The target is a bacterial MaoC-like domain-containing protein.

Target sequence: MTQLRSFADLEVGEVLELPFRINREQHEAFAALAGDHSLVHSDPEWAHSRGFDDVIVYGGVLLAKLSHLLGMHMPGGLGVSARWEIDYHAPLYLEEAALLVGELERKSEATRTVKIKYRIHAGERLIASGVARSLVLDDTLDDRAP

The starting binder is a small designed protein of 89 residues.

Starting binder sequence: NPNYSKPEQILNRIDDAGDLLLKMAKALGKGKKIDPKDLAKFKKLLQQGYKEVVEAQFIILARILAKGIINEAQYEILKKIIIDAAAEQ

Structure prediction before any mutation:
């Protein structure tokens, strides 16, 4: 359910954990959407030859999970993304249990932005990490960042 | 903080300076004096030479005026503070 949180309702230090798995259907849907059939994502034999256990989940799918966190929860449905940064540290495999963790690190009344630090883990393996900046456009005029 | 990318360092500084500017503006709008500690911190953030930080402060100040937090005379006071802080390099 989409949370329609006001800027005032967002608190520095709040944390959200979102478990997920990526199945074959989701993997193939992203391949079709992106038109991305590169071998590390599409050819298990090629991936094995390069030291991967299987084809790997698309980096764009990890951003899709970030989009869910930001748009549904933190800051929620009144938010609009201004900037994302992502670093990829390790591959994620299909059906592997993953956890997306987001922390509201900073908020600015002057710019009405929230900055969320996030990471994705598969057990002890850090898969990806970064920051996201969102504007919160709750019911006041000209809430956009400079 | 050395753990942030350069764009994130600049954006953090825009936010920090902007929040001080807003705090100073709210004080002026209520007929109170600007806290010298807030002013000193504001000046320090602008002294780092990033033009993006200074430019953002003028945009933020225009929004503060538009929201009715300050009047035109108070706007001119804060505008001069930004200009003077940027020139102290």
């Amino acid at each position: 359910m989409t949370q329609l949180r006001s800027f005032a309702d967002l608190e520095v230090g709040e944390v959200l954990e979102l478990p997920f798995r990526i199945n074959r259907e989701q993997h193939e849907a992203f391949a079709a959407l992106a038109g991305d059939h590169s071998l590390v994502h599409s050819d298990p034999e090629w991936a094995h030859s390069r030291g991967f256990d299987d084809v790997i989940v698309y980096g764009g799918v990890l951003l899709a999970k970030l989009s869910h966190l930001l748009g549904m929860h933190m800051p929620g449905g009144l938010g609009v993304s201004a900037r994302w940064e992502i670093d990829y540290h390790a591959p994620l495999y299909l059906e592997e249990a993953a956890l997306l963790v987001g922390e509201l690190e900073r908020k600015s009344e002057a710019t009405r932005t929230v900055k969320i630090k996030y990471r994705i883990h598969a057990g002890e393996r850090l898969i990806a990490s970064g920051v996201a900046r969102s504007l919160v456009l709750d019911d006041t005029l000209d809430d956009r960042a400079p | 903080n050395p753990n942030y990318s350069k764009p994130e360092q600049i954006l953090n500084r825009i936010d920090d300076a902007g929040d001080l500017l807003l705090k100073m503006a709210k004080a002026l709008g209520k007929g109170k004096k600007i806290d010298p500690k807030d002013l000193a911190k504001f000046k320090k953030l602008l002294q780092q030479g990033y033009k993006e930080v200074v430019e953002a402060q003028f945009i933020i100040l225009a929004r503060i005026l538009a929201k009715g937090i300050i009047n035109e005379a108070q706007y001119e006071i804060l505008k001069k503070i930004i200009i003077d802080a940027a020139a102290e390099q």

Every structure and every outcome below is computed, a model's estimate of how well the two chains bind, and none has been measured.

## Trial 1: I59M

The first change is on the binder's third helix, where I59 has no lasting contact with the target. I59M swaps one greasy side chain for another that is longer and more flexible.

For the I59M variant, the predicted strength of binding persists, and the starting design remains the running best. M59 makes no steady contact either. A change between two hydrophobic residues that both stay clear of the target probably has little to act on.

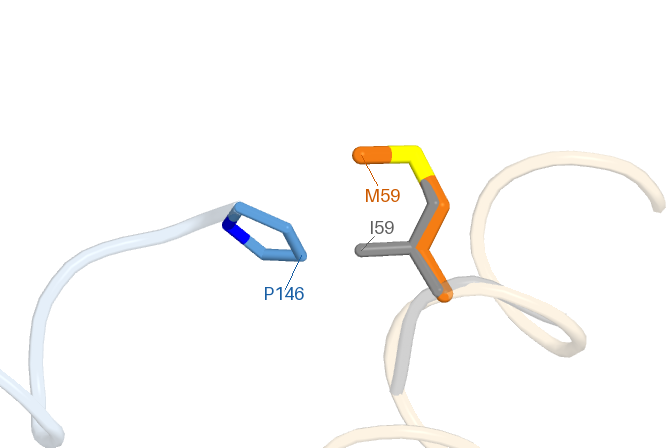
I59M on the binder's third helix, with the old side chain in gray, the new one in orange and the target's P146 in blue. The close-ups each come from a single predicted structure, whose polar contacts are dashed; some don't hold up in repeat predictions, and the text doesn't count them.

## Trial 2: P7L

P7 sits at the start of the binder's first helix and packs against the target's R83, a strand residue. P7L puts a larger, more flexible hydrophobic side chain in its place.

Bottom line on P7L: predicted binding is unaffected, and P7 stays in the running best. L7 rests against R83 just as P7 does. One nonpolar contact has replaced another, which may be why the change goes unnoticed.

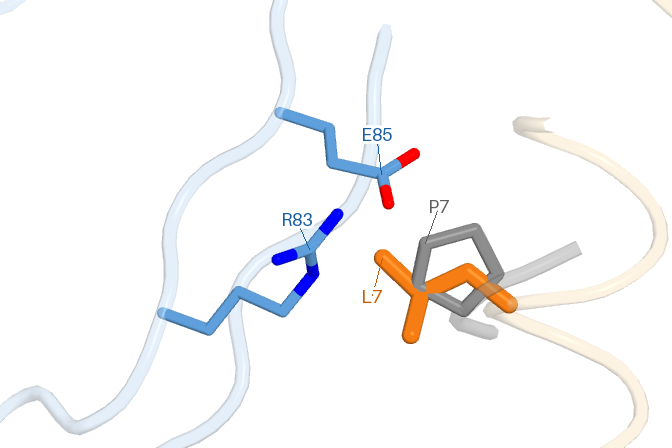
P7L beside the target's R83 and E85.

## Trial 3: D19N

D19, further along the first helix, is one of the binder's busiest residues. Its side chain hydrogen-bonds to the target's S108 and to the backbone of E109 and A110, and it also packs on S108. D19N keeps nearly the same size and shape but removes the negative charge.

With D19N in place, predicted binding falls, and by a large margin. The change is dropped. The model no longer settles on a placement it trusts, so there are no new contacts to interpret. As the two side chains are so close in size, the lost charge is the likeliest culprit.

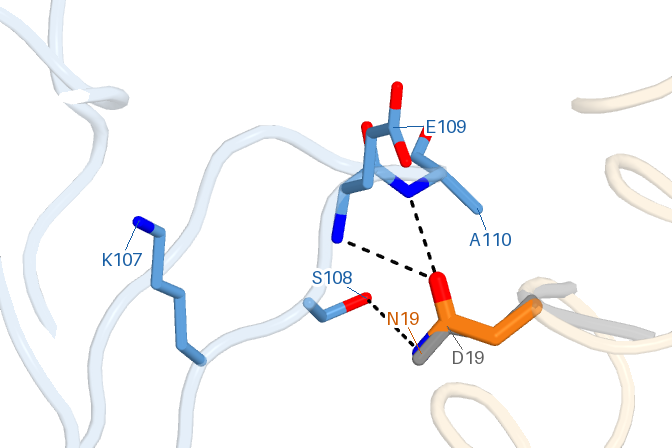
D19N near the target's K107, S108, E109 and A110.

## Trial 4: D19L

The same position is tried again from the same running best, with D19 still bonded to S108, E109 and A110. D19L removes both the charge and all hydrogen-bonding ability from the side chain.

For the D19L variant, the predicted strength of binding shrinks greatly, and D19 is kept. Again no trustworthy placement emerges. Leucine cannot replace any of the hydrogen bonds that aspartate makes here, which probably contributes to the loss.

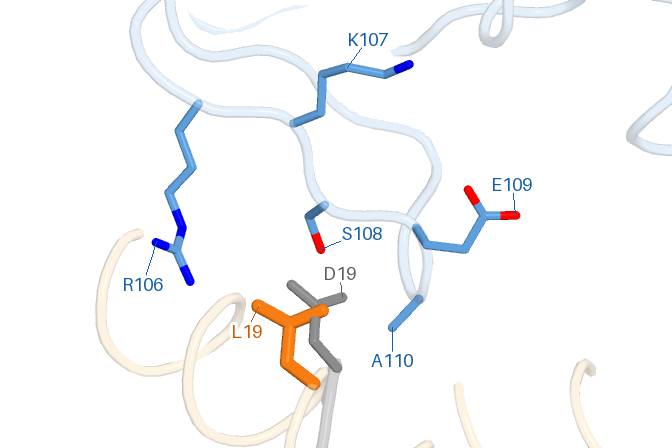
D19L near the target's R106, K107, S108, E109 and A110.

## Trial 5: D15E

D15 lies one helical turn before D19. It forms a salt bridge with the target's R133, hydrogen-bonds to T111 and packs on S108. D15E keeps the negative charge on a longer side chain.

Bottom line on D15E: predicted binding is unaffected, so the running best keeps D15. E15 holds the salt bridge with R133, adds one with R106, and exchanges the hydrogen bond to T111 for one to T113. The preserved charge likely explains why the extra length does no harm, though the added salt bridge brings no visible gain.

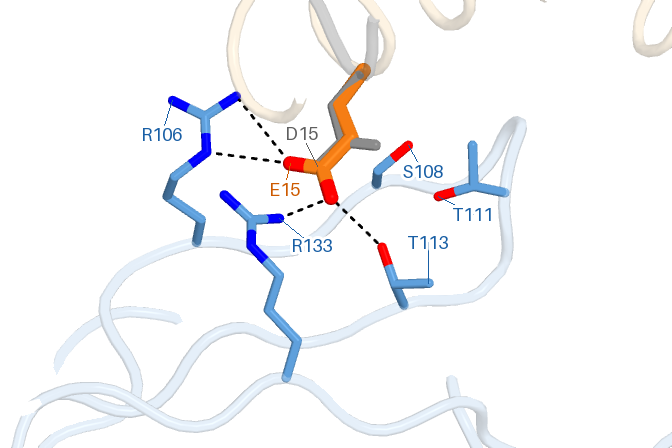
D15E among the target's R106, S108, T111, T113 and R133.

## Trial 6: I60R

I60, on the third helix, only grazes the target's A110 and T111. I60R introduces a long, positively charged side chain at this edge of the interface.

With I60R in place, predicted binding stays level, and the change is not carried forward. R60 does reach further: it packs on A110 and T111 and hydrogen-bonds to the backbone of A110. Elsewhere, Y4 now packs on V131 and E8 gains a backbone hydrogen bond to K115, but E8 loses its salt bridge with R133 and N12 its hydrogen bond to the same residue. The gains and losses may roughly cancel.

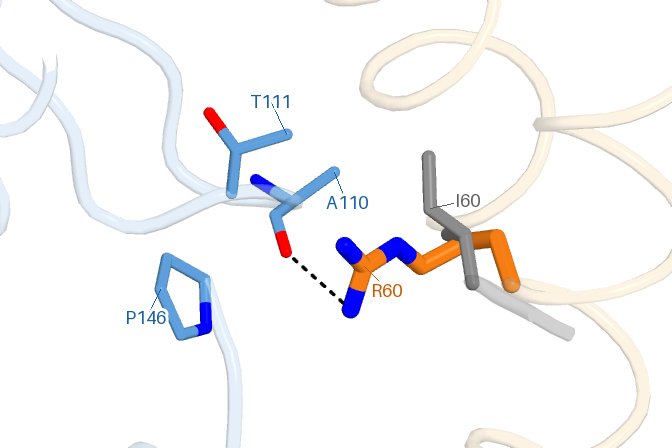
I60R near the target's A110, T111 and P146.

## Trial 7: D19E

D19 is changed once more, with its hydrogen bonds to S108 and to the backbone of E109 and A110 still in place. D19E retains the charge and adds length.

For the D19E variant, the predicted strength of binding shrinks, clearly but less drastically than with asparagine or leucine. D19 stays. E19 makes the same kinds of contact with the same three residues, so the contacts at this position do not explain the drop. The only listed loss is N12's side-chain hydrogen bond to R106. The longer side chain may simply fit less well.

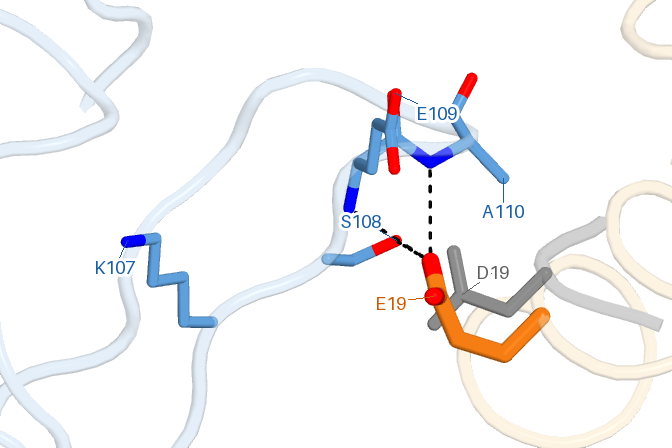
D19E near the target's K107, S108, E109 and A110.

## Trial 8: E8M

E8, near the start of the first helix, forms salt bridges with the target's R83, K115 and R133 and packs on V131 and R133. It also sits close to E85, which carries the same negative charge. E8M gives up the charge for a long, flexible hydrophobic side chain.

Bottom line on E8M: improved predicted binding. The change is carried forward, and the running best now has M8. The new side chain packs on R83, E85, K115 and V131. Around it, Y4 packs on V131, N12 packs on K115 and D15 gains a salt bridge with K115, while N12 loses its hydrogen bond to R133. Giving up three salt bridges might be expected to cost something; relief from the repulsion with E85, together with the hydrophobic packing, may outweigh it.

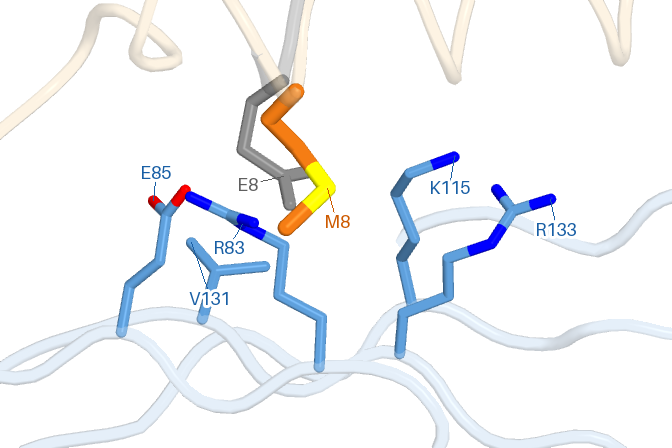
E8M among the target's R83, E85, K115, V131 and R133.

## Trial 9: D15N

In the running best, D15 forms salt bridges with both K115 and R133, hydrogen-bonds to T111 and packs on S108. D15N is almost the same size but neutral.

With D15N in place, predicted binding falls steeply, and D15 is retained. No reliable placement is found, so the new contacts cannot be read. Set beside D15E, which keeps the charge and holds level, this suggests that the negative charge matters more here than the exact length.

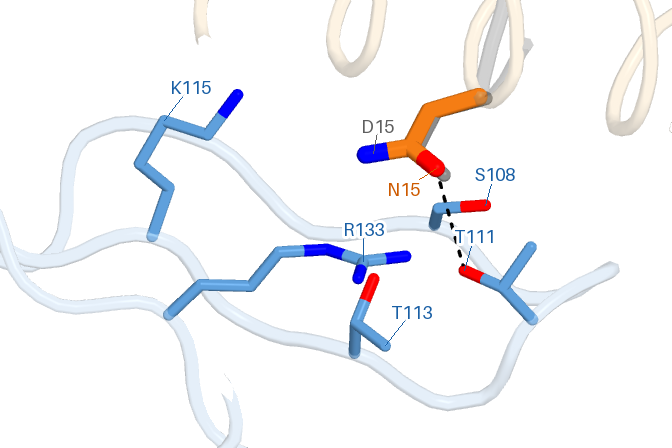
D15N near the target's S108, T111, T113, K115 and R133.

## Trial 10: L22Y

L22 lies one turn beyond D19 on the first helix and packs on the target's loop residues E109 and A110. L22Y brings in a bulky aromatic ring with a polar tip.

For the L22Y variant, the predicted strength of binding shrinks, and L22 remains. Y22 still packs on E109 but no longer on A110, a contact that I60 picks up instead. N12 also loses its backbone hydrogen bond to R106. The larger ring may be harder to accommodate than leucine.

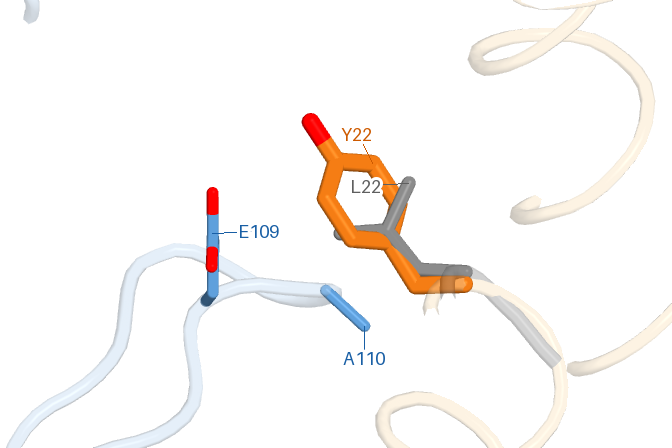
L22Y beside the target's E109 and A110.

## Trial 11: A66V

A66 is on the third helix and has no steady contact with the target. A66V makes the side chain slightly larger while keeping it hydrophobic.

Bottom line on A66V: predicted binding is unaffected, and the running best is unchanged. V66 makes no steady contact either, so a small change in bulk probably has nothing on the target to meet.

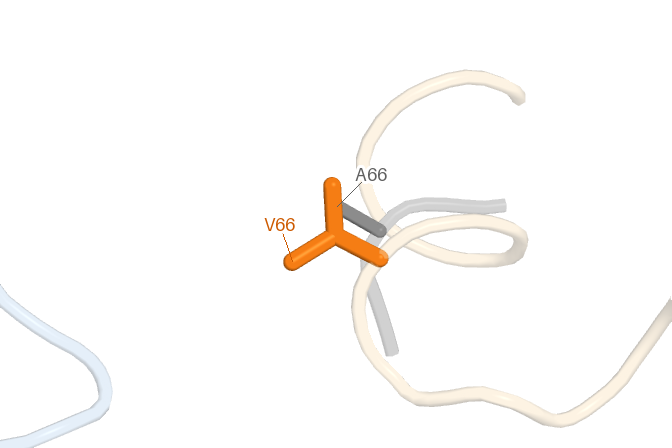
A66V on the binder's third helix, with no target residue close enough to be drawn.

## Trial 12: K67F

K67, next along the third helix, only brushes the target's L141. K67F replaces a charged side chain with a large aromatic one.

With K67F in place, predicted binding stays level, and K67 is kept. F67 does pack on L141, as two hydrophobic side chains readily can. A single added contact at this spot seems too little to shift the prediction.

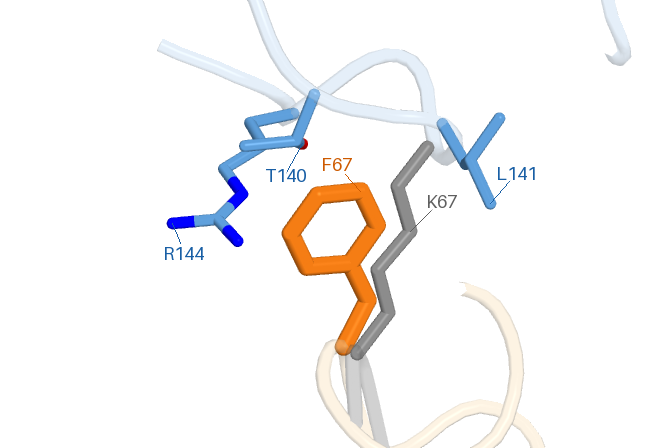
K67F near the target's T140, L141 and R144.

## Trial 13: Y4D

Y4 sits in the loop before the first helix. In the running best it hydrogen-bonds to the target's E105 and packs on R106 and V131. Y4D trades the aromatic ring for a short, negatively charged side chain.

For the Y4D variant, the predicted strength of binding grows. The change is carried forward, so the running best now has both D4 and M8. D4 forms a salt bridge with K115, although it also lies near the like-charged E105. Some neighboring contacts disappear: M8 no longer packs on E85, and N12 loses its hydrogen bond to K115 and its packing there. The attraction between D4 and K115 is the likeliest source of the gain.

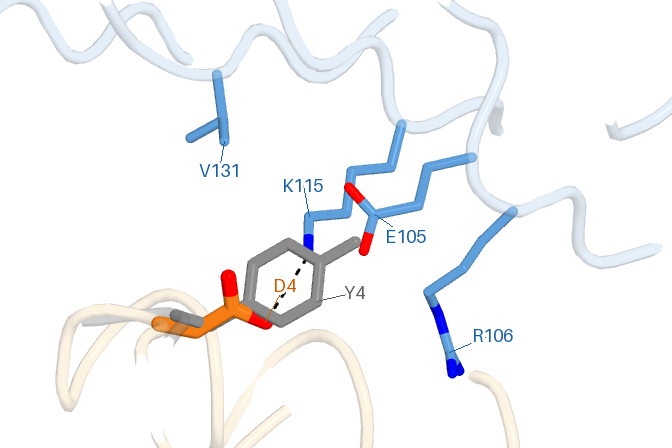
Y4D among the target's E105, R106, K115 and V131.

## Trial 14: N12R

N12, on the first helix, packs on the target's R106 and hydrogen-bonds to it through its own backbone. N12R adds length and a positive charge.

Bottom line on N12R: predicted binding is unaffected, and N12 stays. R12 still packs on R106, but the two carry the same charge and the backbone hydrogen bond is no longer seen. These contacts would suggest some cost, and they do not explain why the prediction holds steady.

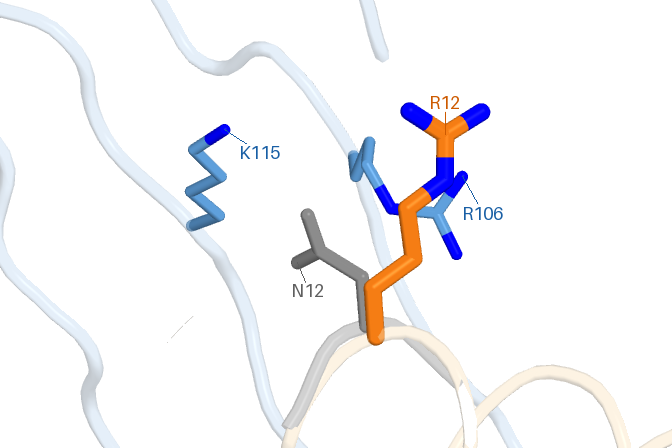
N12R beside the target's R106 and K115.

## Trial 15: N12Y

The same residue is changed again, starting from the same contacts with R106. N12Y introduces a large aromatic ring.

With N12Y in place, predicted binding falls, and N12 is retained. Y12 packs on both R106 and K115, but the backbone hydrogen bond to R106 is gone and M8 no longer packs on K115. The bulky ring may be displacing its neighbor.

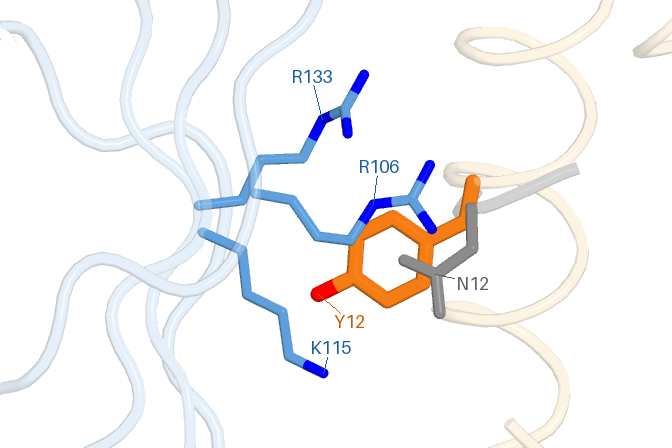
N12Y near the target's R106, K115 and R133.

## Trial 16: D19S

D19 still hydrogen-bonds to S108 and to the backbone of E109 and A110 in the running best. D19S leaves a small, neutral side chain that can still form hydrogen bonds.

For the D19S variant, the predicted strength of binding shrinks, so D19 stays. S19 makes only slight contact with S108 and A110, and new packing by I60 on T111 does not make up the difference. The side chain is probably too short, and it lacks the charge.

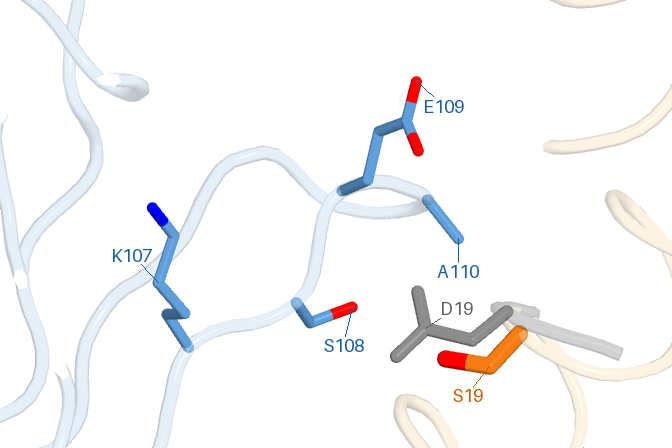
D19S near the target's K107, S108, E109 and A110.

## Trial 17: G18N

G18, just before D19, has no side chain and lightly touches the target's A110. G18N adds a polar side chain at this tight spot.

Bottom line on G18N: much poorer predicted binding, and G18 is kept. N18 touches A110 and T111 only lightly, yet the whole binder shifts on the target. P7 loses its packing on R83 and D15 its hydrogen bond to T111. The added bulk may be pushing the helix away.

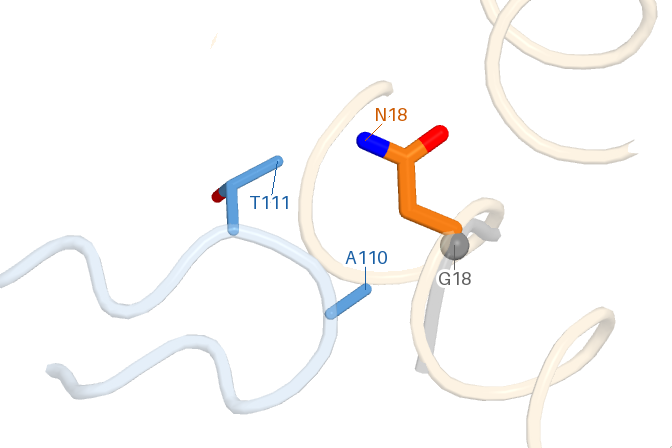
G18N beside the target's A110 and T111.

## Trial 18: S5D

S5, in the loop beside D4, hydrogen-bonds to the target's E85. S5D replaces this small neutral residue with a negatively charged one.

With S5D in place, predicted binding falls sharply, and S5 is retained. D5 has no steady contact with the target. M8 regains packing on E85, but D4 loses its salt bridge with K115 and N12 its backbone hydrogen bond to R106. Repulsion between D5 and E85 is a likely cause.

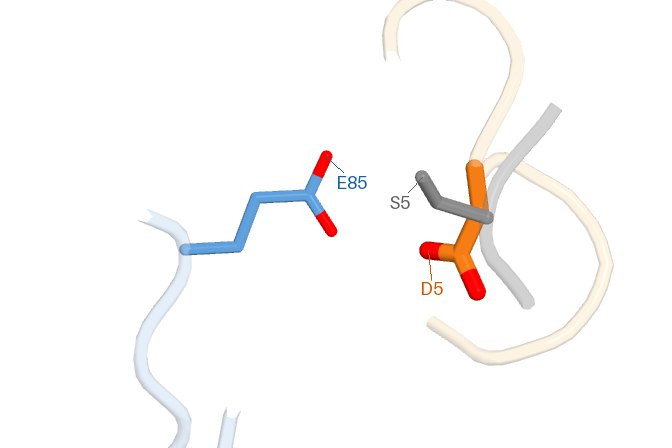
S5D beside the target's E85.

## The final design

The overall best is the design carrying E8M and Y4D. Its predicted binding is far better than that of the starting binder, and its modelled interface is confident.

Final binder sequence: NPNDSKPMQILNRIDDAGDLLLKMAKALGKGKKIDPKDLAKFKKLLQQGYKEVVEAQFIILARILAKGIINEAQYEILKKIIIDAAAEQ

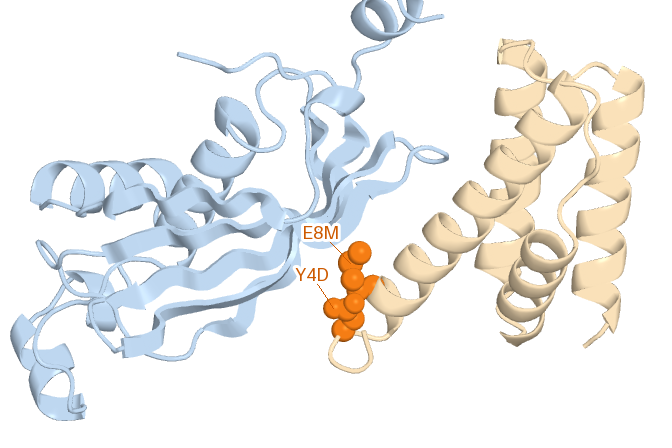
The whole final complex, with the target in pale blue, the binder in pale orange and the changed side chains, D4 and M8, as orange spheres.

## What this target wants from a binder

The predictions favor a first helix that matches its charges to the target residue by residue. Position 15 needs a negative charge facing R133: aspartate and glutamate score alike, while neutral asparagine fails badly. Position 19 is stricter. Aspartate, bonded to S108 and the backbone of E109 and A110, outperforms asparagine, leucine, glutamate and serine, so both its charge and its length appear to matter.

More negative charge is not always better. Near K115, aspartate at position 4 is favored over tyrosine. Close to E85, the predictions prefer methionine to glutamate at position 8 and serine to aspartate at position 5.

Bulk calls for care. Glycine at 18 and leucine at 22 are each favored over the one larger residue tried there. Position 12 tolerates arginine but not tyrosine, so size alone does not settle the matter. Position 7 accepts either proline or leucine against R83.

The third helix looks more forgiving: the changes tried at 59, 60, 66 and 67 leave the prediction level, even where they add contacts. L11, D16 and K26 also touch the target in the final model, at R133, R106 and E109 respectively, but no change tests them, so their importance remains open.